Scientist: The target is a phosphotyrosine protein phosphatase I domain-containing protein from Candidatus Saccharibacteria, with this sequence: MRILFVCEGNMMRSQMAEVFYNSLTNSSAATSAGATAETKDHISPRAIEVLDEVGIDGRNLRPKQATPAMVEQADRVVYFPSDFMPDYVKDSPKAELWDVVDPHYHREQGMDLVRTVRDDIRHKVAVLVSKT

The starting binder is a nanobody: AVQLQASGGGFVQPGGSLRLSCAASGFTADIIIMGWFRQAPGKEREFVSSIIWEDGPINYADSVKGRFTISRDNSKNTVYLQMNSLRAEDTATYYCAKYDVDRFFILKRYWGQGTQVTVSS

Computed backbone of the complex, before any changes:
């Protein structure tokens, strides 16, 4: 099964979902993308930090812009809340929303929120994997 | 070693009820998910229901929502599946499953022996 995770910037939430899925399944079946991903060389340093805490090196992960072709090629699509999420993601019959907050818009809550988001995504991915 | 013992299957008429139990061991993993799968003859095994052991989300297959209820008893290390309004299409071997995920993302999956549920007039 090929799965696509989409968040706003592909800097944190969808990157964590991708690596958790692929780690739990020991595969490369998951990929991720962002609704408004810019051309950047790296993901969020806060994402790297909380991934290090659970033994995952995220330093080679790169943001990727979502495209209609990615949605077409996926068997499932999971997306996270964003005002910029394209209709080709939101309206896809393959798509499911995971209501996980974007820590970028709540920086006053610090790293505790980032860890909460990591653990929430980890649990949701574990449940997804357990259904197969 | 994780041990899973499922029980509670049987014969029942359509509209009837059964309660499945699965006692388990090995509750030391960081994330523990327990649940039920079923397999009818000649069909693929399908997901029925799951629960995250620590007050986590409960999930149901669409085909059983509103009729089946999963629950747990922490003091007995046991998960239950209350099956109400049973239909002929619920006839299957039911398997208890346990998914352990440690903090380093090592997943271990354990299956119980099946228990037969037969819904027939």
């Amino acid at each position: 099964m090929r799965i696509l995770f989409v968040c706003e910037g592909n800097m944190m939430r969808s990157q964590m979902a991708e690596v958790f899925y692929n780690s739990l399944t020991n595969s490369s079946a998951a990929t991720s993308a962002g609704a408004t991903a810019e051309t950047k060389d790296h993901i969020s340093p806060r994402a790297i930090e909380v991934l290090d805490e659970v033994g995952i090196d995220g330093r080679n992960l790169r943001p990727k812009q979502a495209t209609p072709a990615m949605v077409e090629q996926a068997d499932r699509v999971v997306y996270f809340p964003s005002d910029f999420m394209p209709d080709y993601v939101k309206d896809s019959p393959k798509a499911e929303l995971w209501d996980v907050v974007d820590p970028h818009y709540h920086r006053e809550q610090g790293m505790d929120l980032v860890r909460t988001v990591r653990d929430d995504i980890r649990h949701k991915v574990a449940v997804l994997v357990s259904k197969t | 070693a994780v041990q899973l013992q499922a029980s509670g299957g049987g014969f029942v008429q359509p509209g009837g009820s059964l309660r499945l139990s699965c006692a388990a061991s090995g509750f030391t993993a960081d994330i523990i998910i327990m649940g039920w799968f079923r397999q009818a003859p000649g069909k693929e095994r399908e997901f029925v229901s799951s629960i995250i052991w620590e007050d986590g989300p409960i999930n149901y297959a669409d085909s059983v929502k509103g009729r089946f209820t999963i629950s747990r008893d922490n003091s007995k290390n046991t998960v239950y599946l209350q099956m109400n309004s049973l239909r002929a299409e619920d006839t299957a071997t039911y398997y208890c499953a346990k998914y352990d995920v440690d903090r380093f993302f090592i997943l271990k999956r354990y299956w119980g022996q099946g228990t037969q549920v037969t819904v027939s007039s």

Where do the two meet?

Colleague: At a mostly helical site with two neighboring patches. All the structures and binding outcomes here are computed, not measured. Residues are numbered sequentially along each chain, without an antibody scheme.

One patch is largely hydrophobic. There the binder's CDR3 loop sets F105 against the target's F20, S23, L24, V54, I56 and R122, while binder V101 and L107 lean on target L24. The other patch runs along the target's C-terminal helix, from R122 to K131, and meets all three CDR loops and the framework. It includes a salt bridge from binder D30 to target R122.

Scientist: Is the effect of K108S in the binder positive, negative, or null for affinity?

Colleague: Null, by prediction. This CDR3 position makes no lasting contact with the target as lysine or as serine, so the long, charged side chain seems dispensable. The starting sequence remains the best design so far.

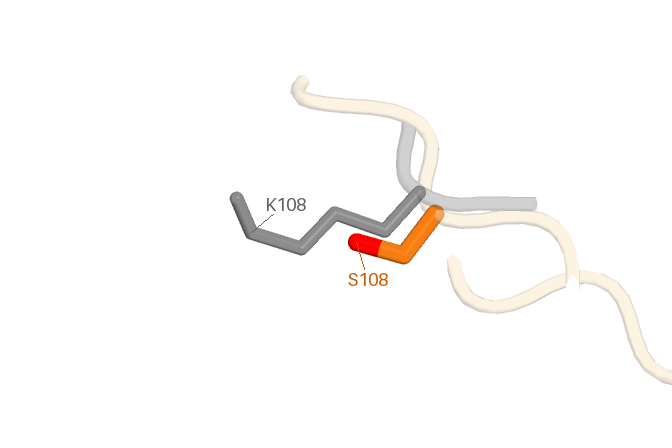
The K108S swap, with no target residue near enough to draw; close-ups show the old side chain in gray, the new one in orange and target residues in blue. Throughout, dashed lines are the polar contacts of just the one model drawn; the text counts only contacts that most of the models share.

Scientist: Is F105Y bad news for binding?

Colleague: Yes, predicted binding suffers. The phenylalanine ring lies among the target's F20, L24, V54 and I56. Tyrosine adds a hydroxyl, which needs both room and a hydrogen-bond partner, and this greasy patch may offer neither. That is an inference, since the variant can't be placed reliably on the target. The swap is dropped.

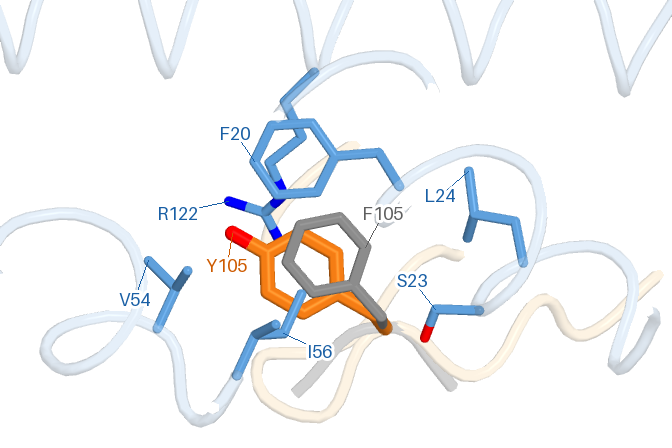
F105Y with target residues F20, S23, L24, V54, I56 and R122.

Scientist: Does V101D hurt binding?

Colleague: Yes, it is predicted to hurt badly. Valine in CDR3 makes a nonpolar contact with target L24, and with aspartate no dependable bound structure emerges. Pressing a charge against leucine would probably strip away its water without offering anything in return. V101 stays.

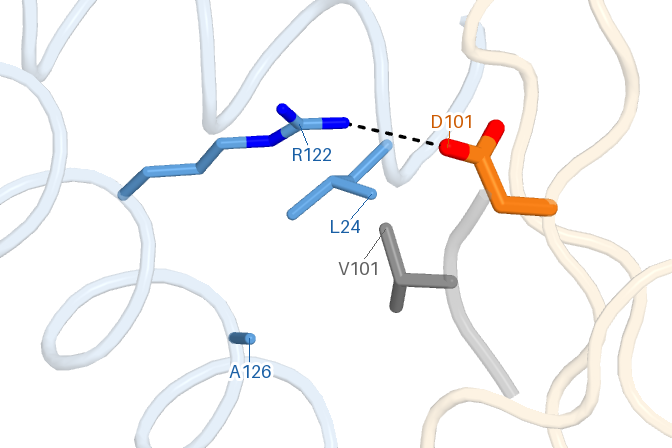
V101D with target residues L24, R122 and A126.

Scientist: Describe the binding consequence of Y99W with D100G.

Colleague: Decline, and the predicted drop is large. In CDR3, Y99 rests against target S130 and hydrogen-bonds to its backbone, while D100 has no stable target contact. The variant's own contacts are uncertain. Tryptophan may be too bulky, or glycine may loosen the loop, but the two effects can't be separated. Neither swap is kept.

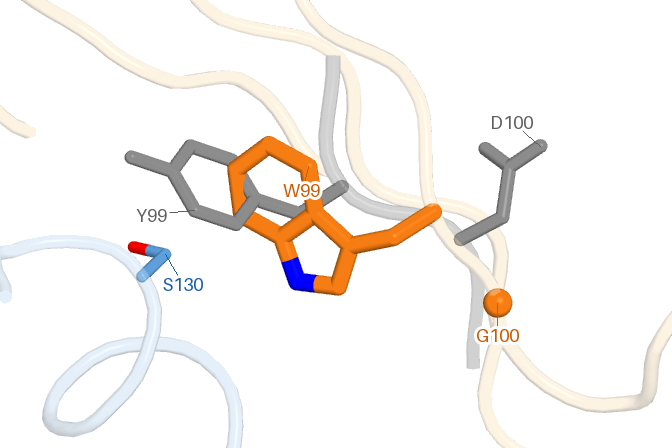
Y99W and D100G with target residue S130.

Scientist: Is binding worse or better with I31Y and F105L together?

Colleague: Far worse in the prediction, so the pair is set aside. I31, in CDR1, lies along the target's R122, H123 and A126, where a tyrosine ring might crowd the helix. Leucine at binder position 105 keeps the hydrophobic character in a smaller side chain. With two changes and no trustworthy structure, this variant alone can't assign the blame.

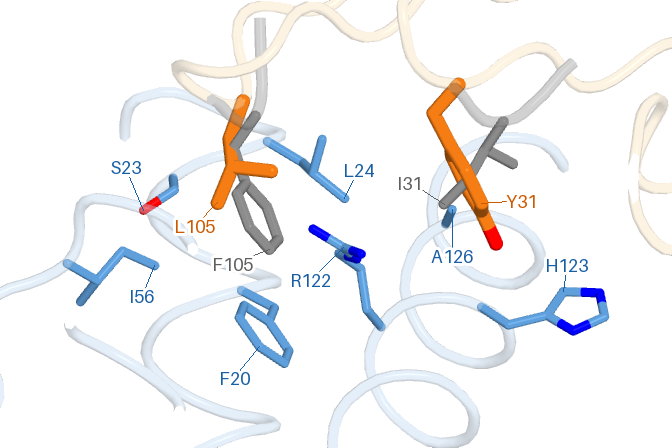
I31Y and F105L with target residues including F20, L24, I56, R122, H123 and A126.

Scientist: Is the effect of I33V plus F105Y positive, negative, or null?

Colleague: Strongly negative for predicted affinity. I33, in CDR1, covers the target's A126, V127 and S130, and valine has one carbon fewer to reach them. The drop exceeds that of F105Y alone, which suggests that trimming I33 adds a cost, though the variant's placement is too uncertain to show how. Both swaps are dropped.

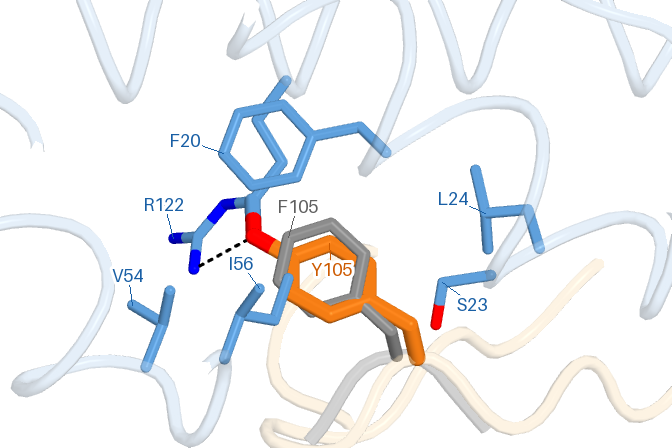
The F105Y swap of this pair, with target residues F20, S23, L24, V54, I56 and R122.

Scientist: Frankly, is I31Y with F105E bad news?

Colleague: Yes, computed binding suffers heavily, and no convincing complex forms. Glutamate would put a charge where phenylalanine meets the target's F20, L24, V54 and I56, a likely mismatch even with target R122 nearby. I31Y has now appeared in two poor variants, which casts suspicion on it without isolating it. The start is still the best design so far.

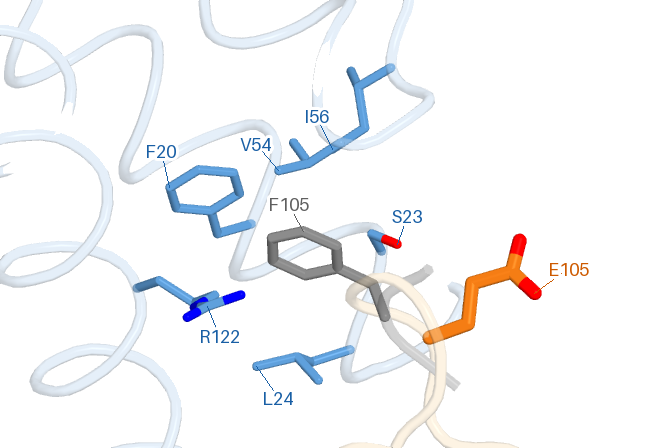
The F105E swap of this pair, with target residues F20, S23, L24, V54, I56 and R122.

Scientist: Does N59T hurt binding?

Colleague: No, predicted binding is essentially unchanged. Asparagine in CDR2 sits against target K131, and threonine does the same. One small polar side chain apparently stands in for another, and with no gain, N59 stays.

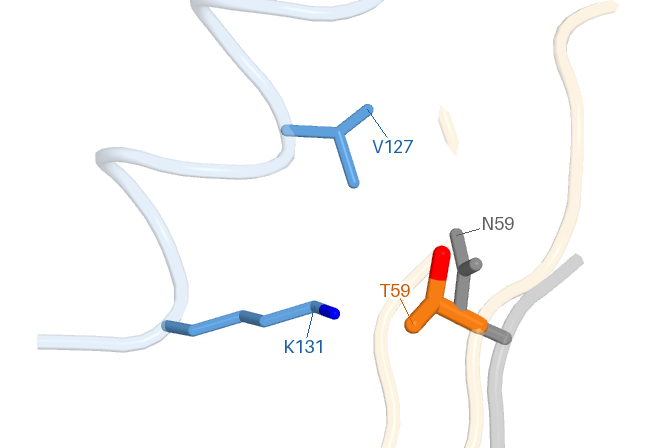
N59T with target residues V127 and K131.

Scientist: What is the consequence of F104Y?

Colleague: None, for modelled binding. Phenylalanine at this CDR3 position only grazes target V54, whereas tyrosine settles against V54 and G55. The fuller contact brings no clear benefit, a reminder that touching more surface doesn't always pay. F104 is retained.

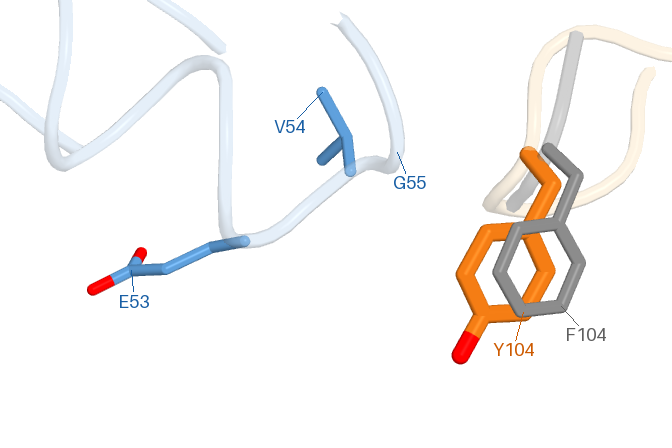
F104Y with target residues E53, V54 and G55.

Scientist: Is binding worse or better with V101L and R109V?

Colleague: It is expected to be much worse. Both positions are in CDR3, where V101 meets target L24 and R109 brushes target V129 and T132. The variant has no well-defined bound arrangement. Leucine might overfill the space beside L24, or valine might lack the reach and polarity of arginine. Either could be responsible, and neither goes forward.

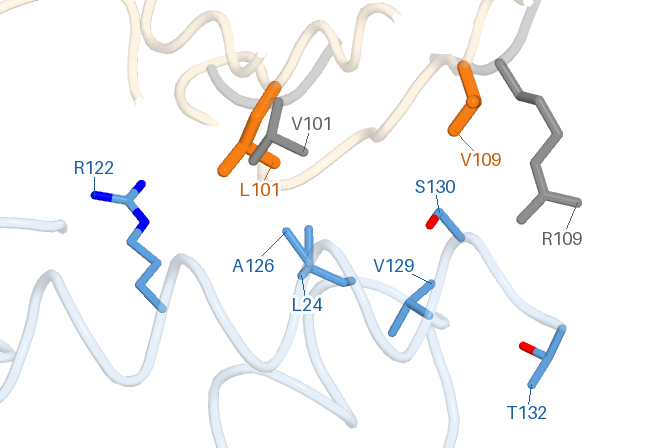
V101L and R109V with target residues L24, R122, A126, V129, S130 and T132.

Scientist: Is the effect of N59M on affinity positive, negative, or null?

Colleague: Negative, as computed. Asparagine and threonine both fit against target K131, but with methionine the binder's position becomes uncertain. Perhaps a longer, nonpolar side chain suits that spot less well than a compact polar one. The best design so far is unchanged.

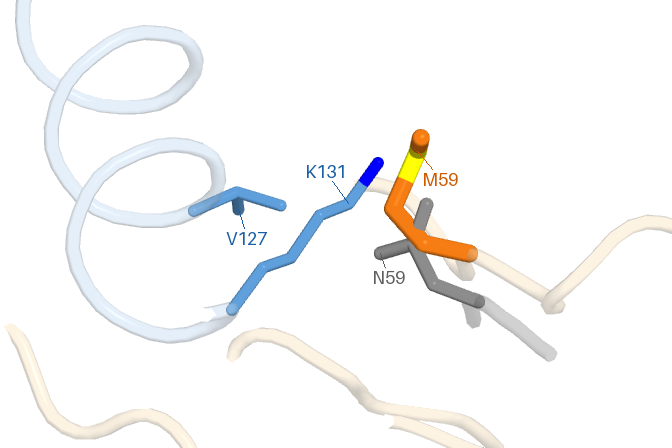
N59M with target residues V127 and K131.

Scientist: Is I52V together with F105L bad news for binding?

Colleague: No, good news: predicted binding rises sharply. In CDR2, I52 rests on target V127, while the smaller valine only skims H123 and V127. Leucine at binder position 105 holds on to the target's F20, L24, V54 and R122, giving up S23 and I56, and neighboring binder F104 now presses on V54.

The smaller side chains may let the loops seat more comfortably, although the contacts don't explain so large a gain and neither swap can take sole credit. Since leucine is tolerated here, I31Y looks the likelier problem in their earlier pairing. This variant, with both swaps, becomes the best design so far.

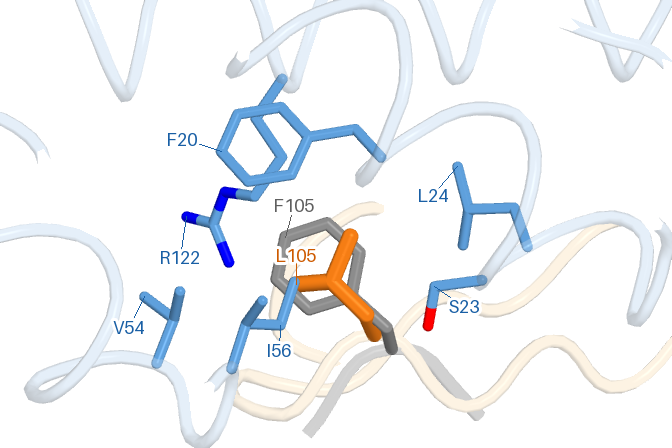
The F105L swap of this pair, with target residues F20, S23, L24, V54, I56 and R122.

Scientist: On that new background, does D55H hurt binding?

Colleague: No, it is predicted to stay about the same. The CDR2 aspartate has just a glancing contact with target H123, and histidine makes no persistent one. Little seems to depend on this position, even its charge, and the swap isn't kept.

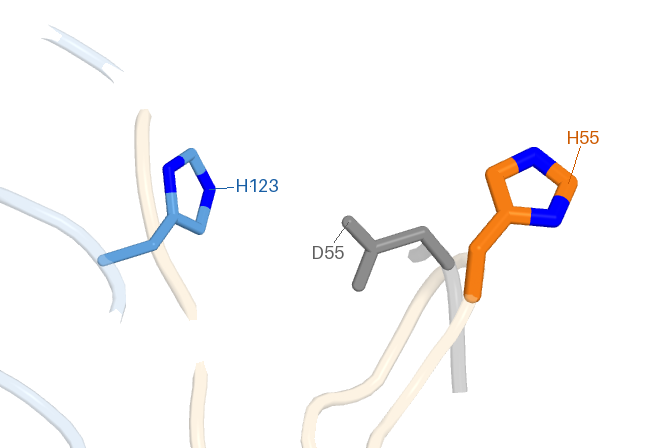
D55H with target residue H123.

Scientist: Give me a verdict on the binding consequence of P57E.

Colleague: Improvement, according to the prediction. Proline in CDR2 has no regular contact with the target, but glutamate reaches target H123 and forms a hydrogen bond. Binder I31 loses its contact with that histidine, so the new polar interaction seems to be worth more than the lost packing. P57E joins I52V and F105L in the best design so far.

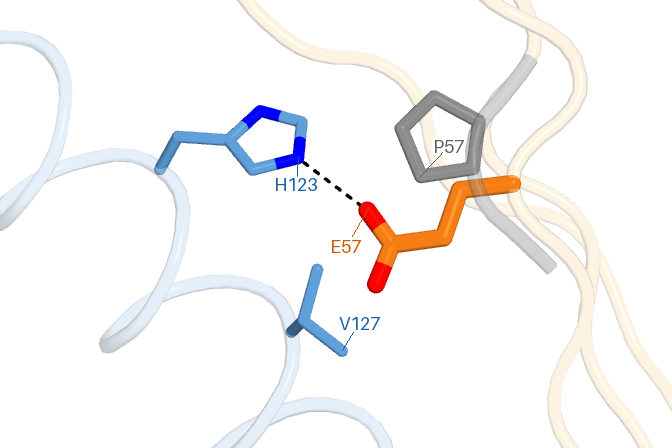
P57E with target residues H123 and V127.

Scientist: Is binding worse or better with Y99H?

Colleague: Better, as modelled. Histidine lies against target S130 just as tyrosine does, and the gains appear elsewhere in CDR3. The backbone of binder L105 now hydrogen-bonds to target S23, and binder R109 hydrogen-bonds to the backbone of target V129. The smaller ring may let the whole loop settle more favorably. Y99H is carried forward too.

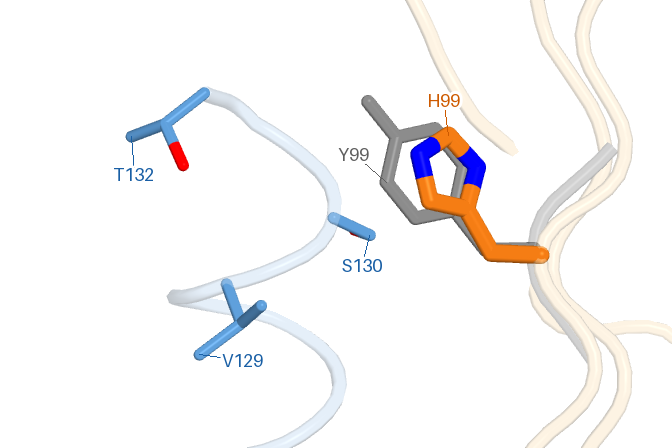
Y99H with target residues V129, S130 and T132.

Scientist: Is the effect of L105W positive, negative, or null?

Colleague: Negative, with a large loss of predicted affinity. Tryptophan still meets the target's F20, V54, I56 and R122, but the contact with L24 and the backbone hydrogen bond to S23 disappear, and binder F104 comes away from target V54. Binder D30 gains packing against target R122, and the backbone of binder D102 gains a hydrogen bond to it, without making up the difference. The bulky double ring probably shifts the loop, so leucine stays.

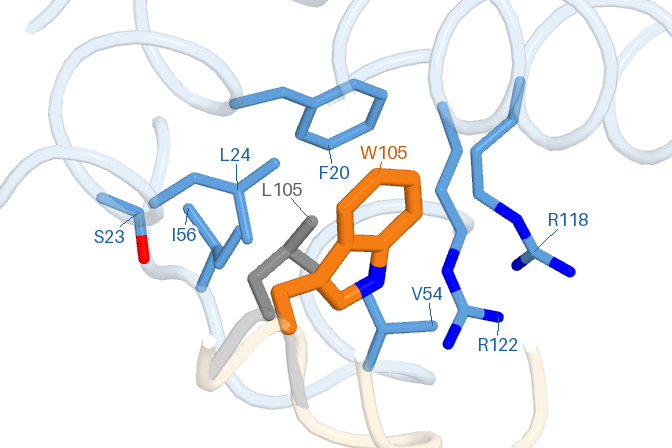
L105W with target residues F20, S23, L24, V54, I56, R118 and R122.

Scientist: Is I33N with R109N bad news for binding?

Colleague: Yes, predicted binding suffers greatly. I33 supplies a hydrophobic surface to the target's A126, V127 and S130, and R109 hydrogen-bonds to the backbone of target V129 and T132. Asparagine may be too polar for the first role and too short for the second, but the variant yields no reliable structure and neither swap is tested alone. Both are rejected.

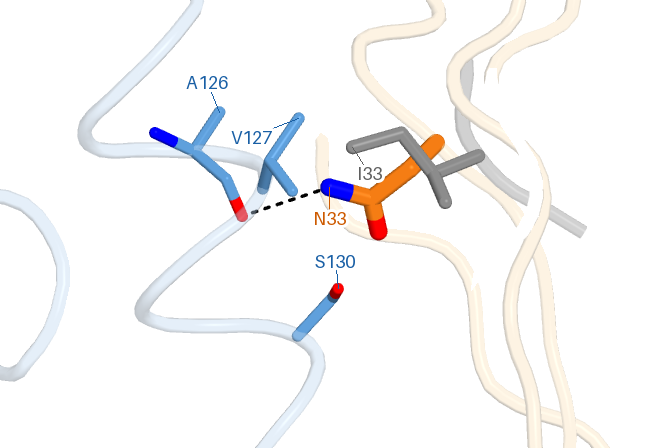
The I33N swap of this pair, with target residues A126, V127 and S130.

Scientist: Which design comes out best overall?

Colleague: The one carrying I52V, P57E, Y99H and F105L. It is predicted to bind far better than the start, and its interface is modelled with confidence. Its sequence is: AVQLQASGGGFVQPGGSLRLSCAASGFTADIIIMGWFRQAPGKEREFVSSIVWEDGEINYADSVKGRFTISRDNSKNTVYLQMNSLRAEDTATYYCAKHDVDRFLILKRYWGQGTQVTVSS

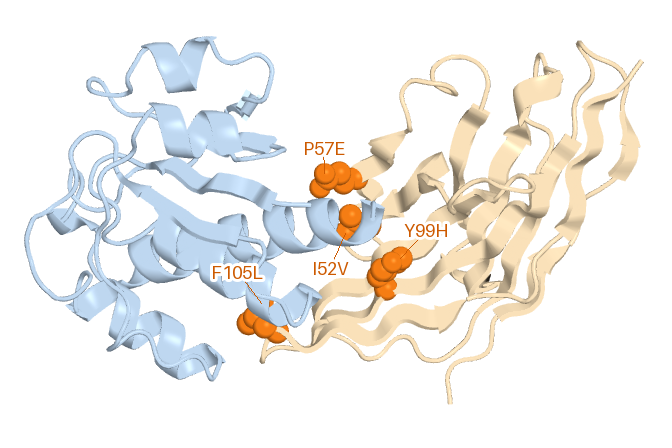
The whole final complex, with the target in pale blue, the binder in pale orange and the side chains that differ from the start as orange spheres.

Scientist: So what does this target want from a binder?

Colleague: At the hydrophobic patch formed by the target's F20, L24, V54 and I56, the predictions favor a medium-sized nonpolar side chain at binder position 105. The best design has leucine there, paired with valine at 52 and supported by V101, F104 and L107.

Along the C-terminal helix, they favor keeping the binder's isoleucines at 31 and 33, with histidine at 99 against target S130 and a small polar residue at 59 beside target K131, which framework F37 and F47 also contact. Polar links complete the interface: binder D30 to target R122, binder E57 to target H123, and binder R109 to the target's backbone at V129 and T132. Binder positions 55, 104 and 108 tolerate the swaps tried.

The predictions argue against tyrosine or tryptophan at 105, aspartate at 101 and methionine at 59. Less certainly, because the evidence comes from paired swaps, they also disfavor a charge at 105, larger side chains at 31, 99 or 101, and shorter ones at 33 or 109. Overall, they favor compact hydrophobic side chains on the nonpolar surfaces, and polar ones long enough to reach a partner.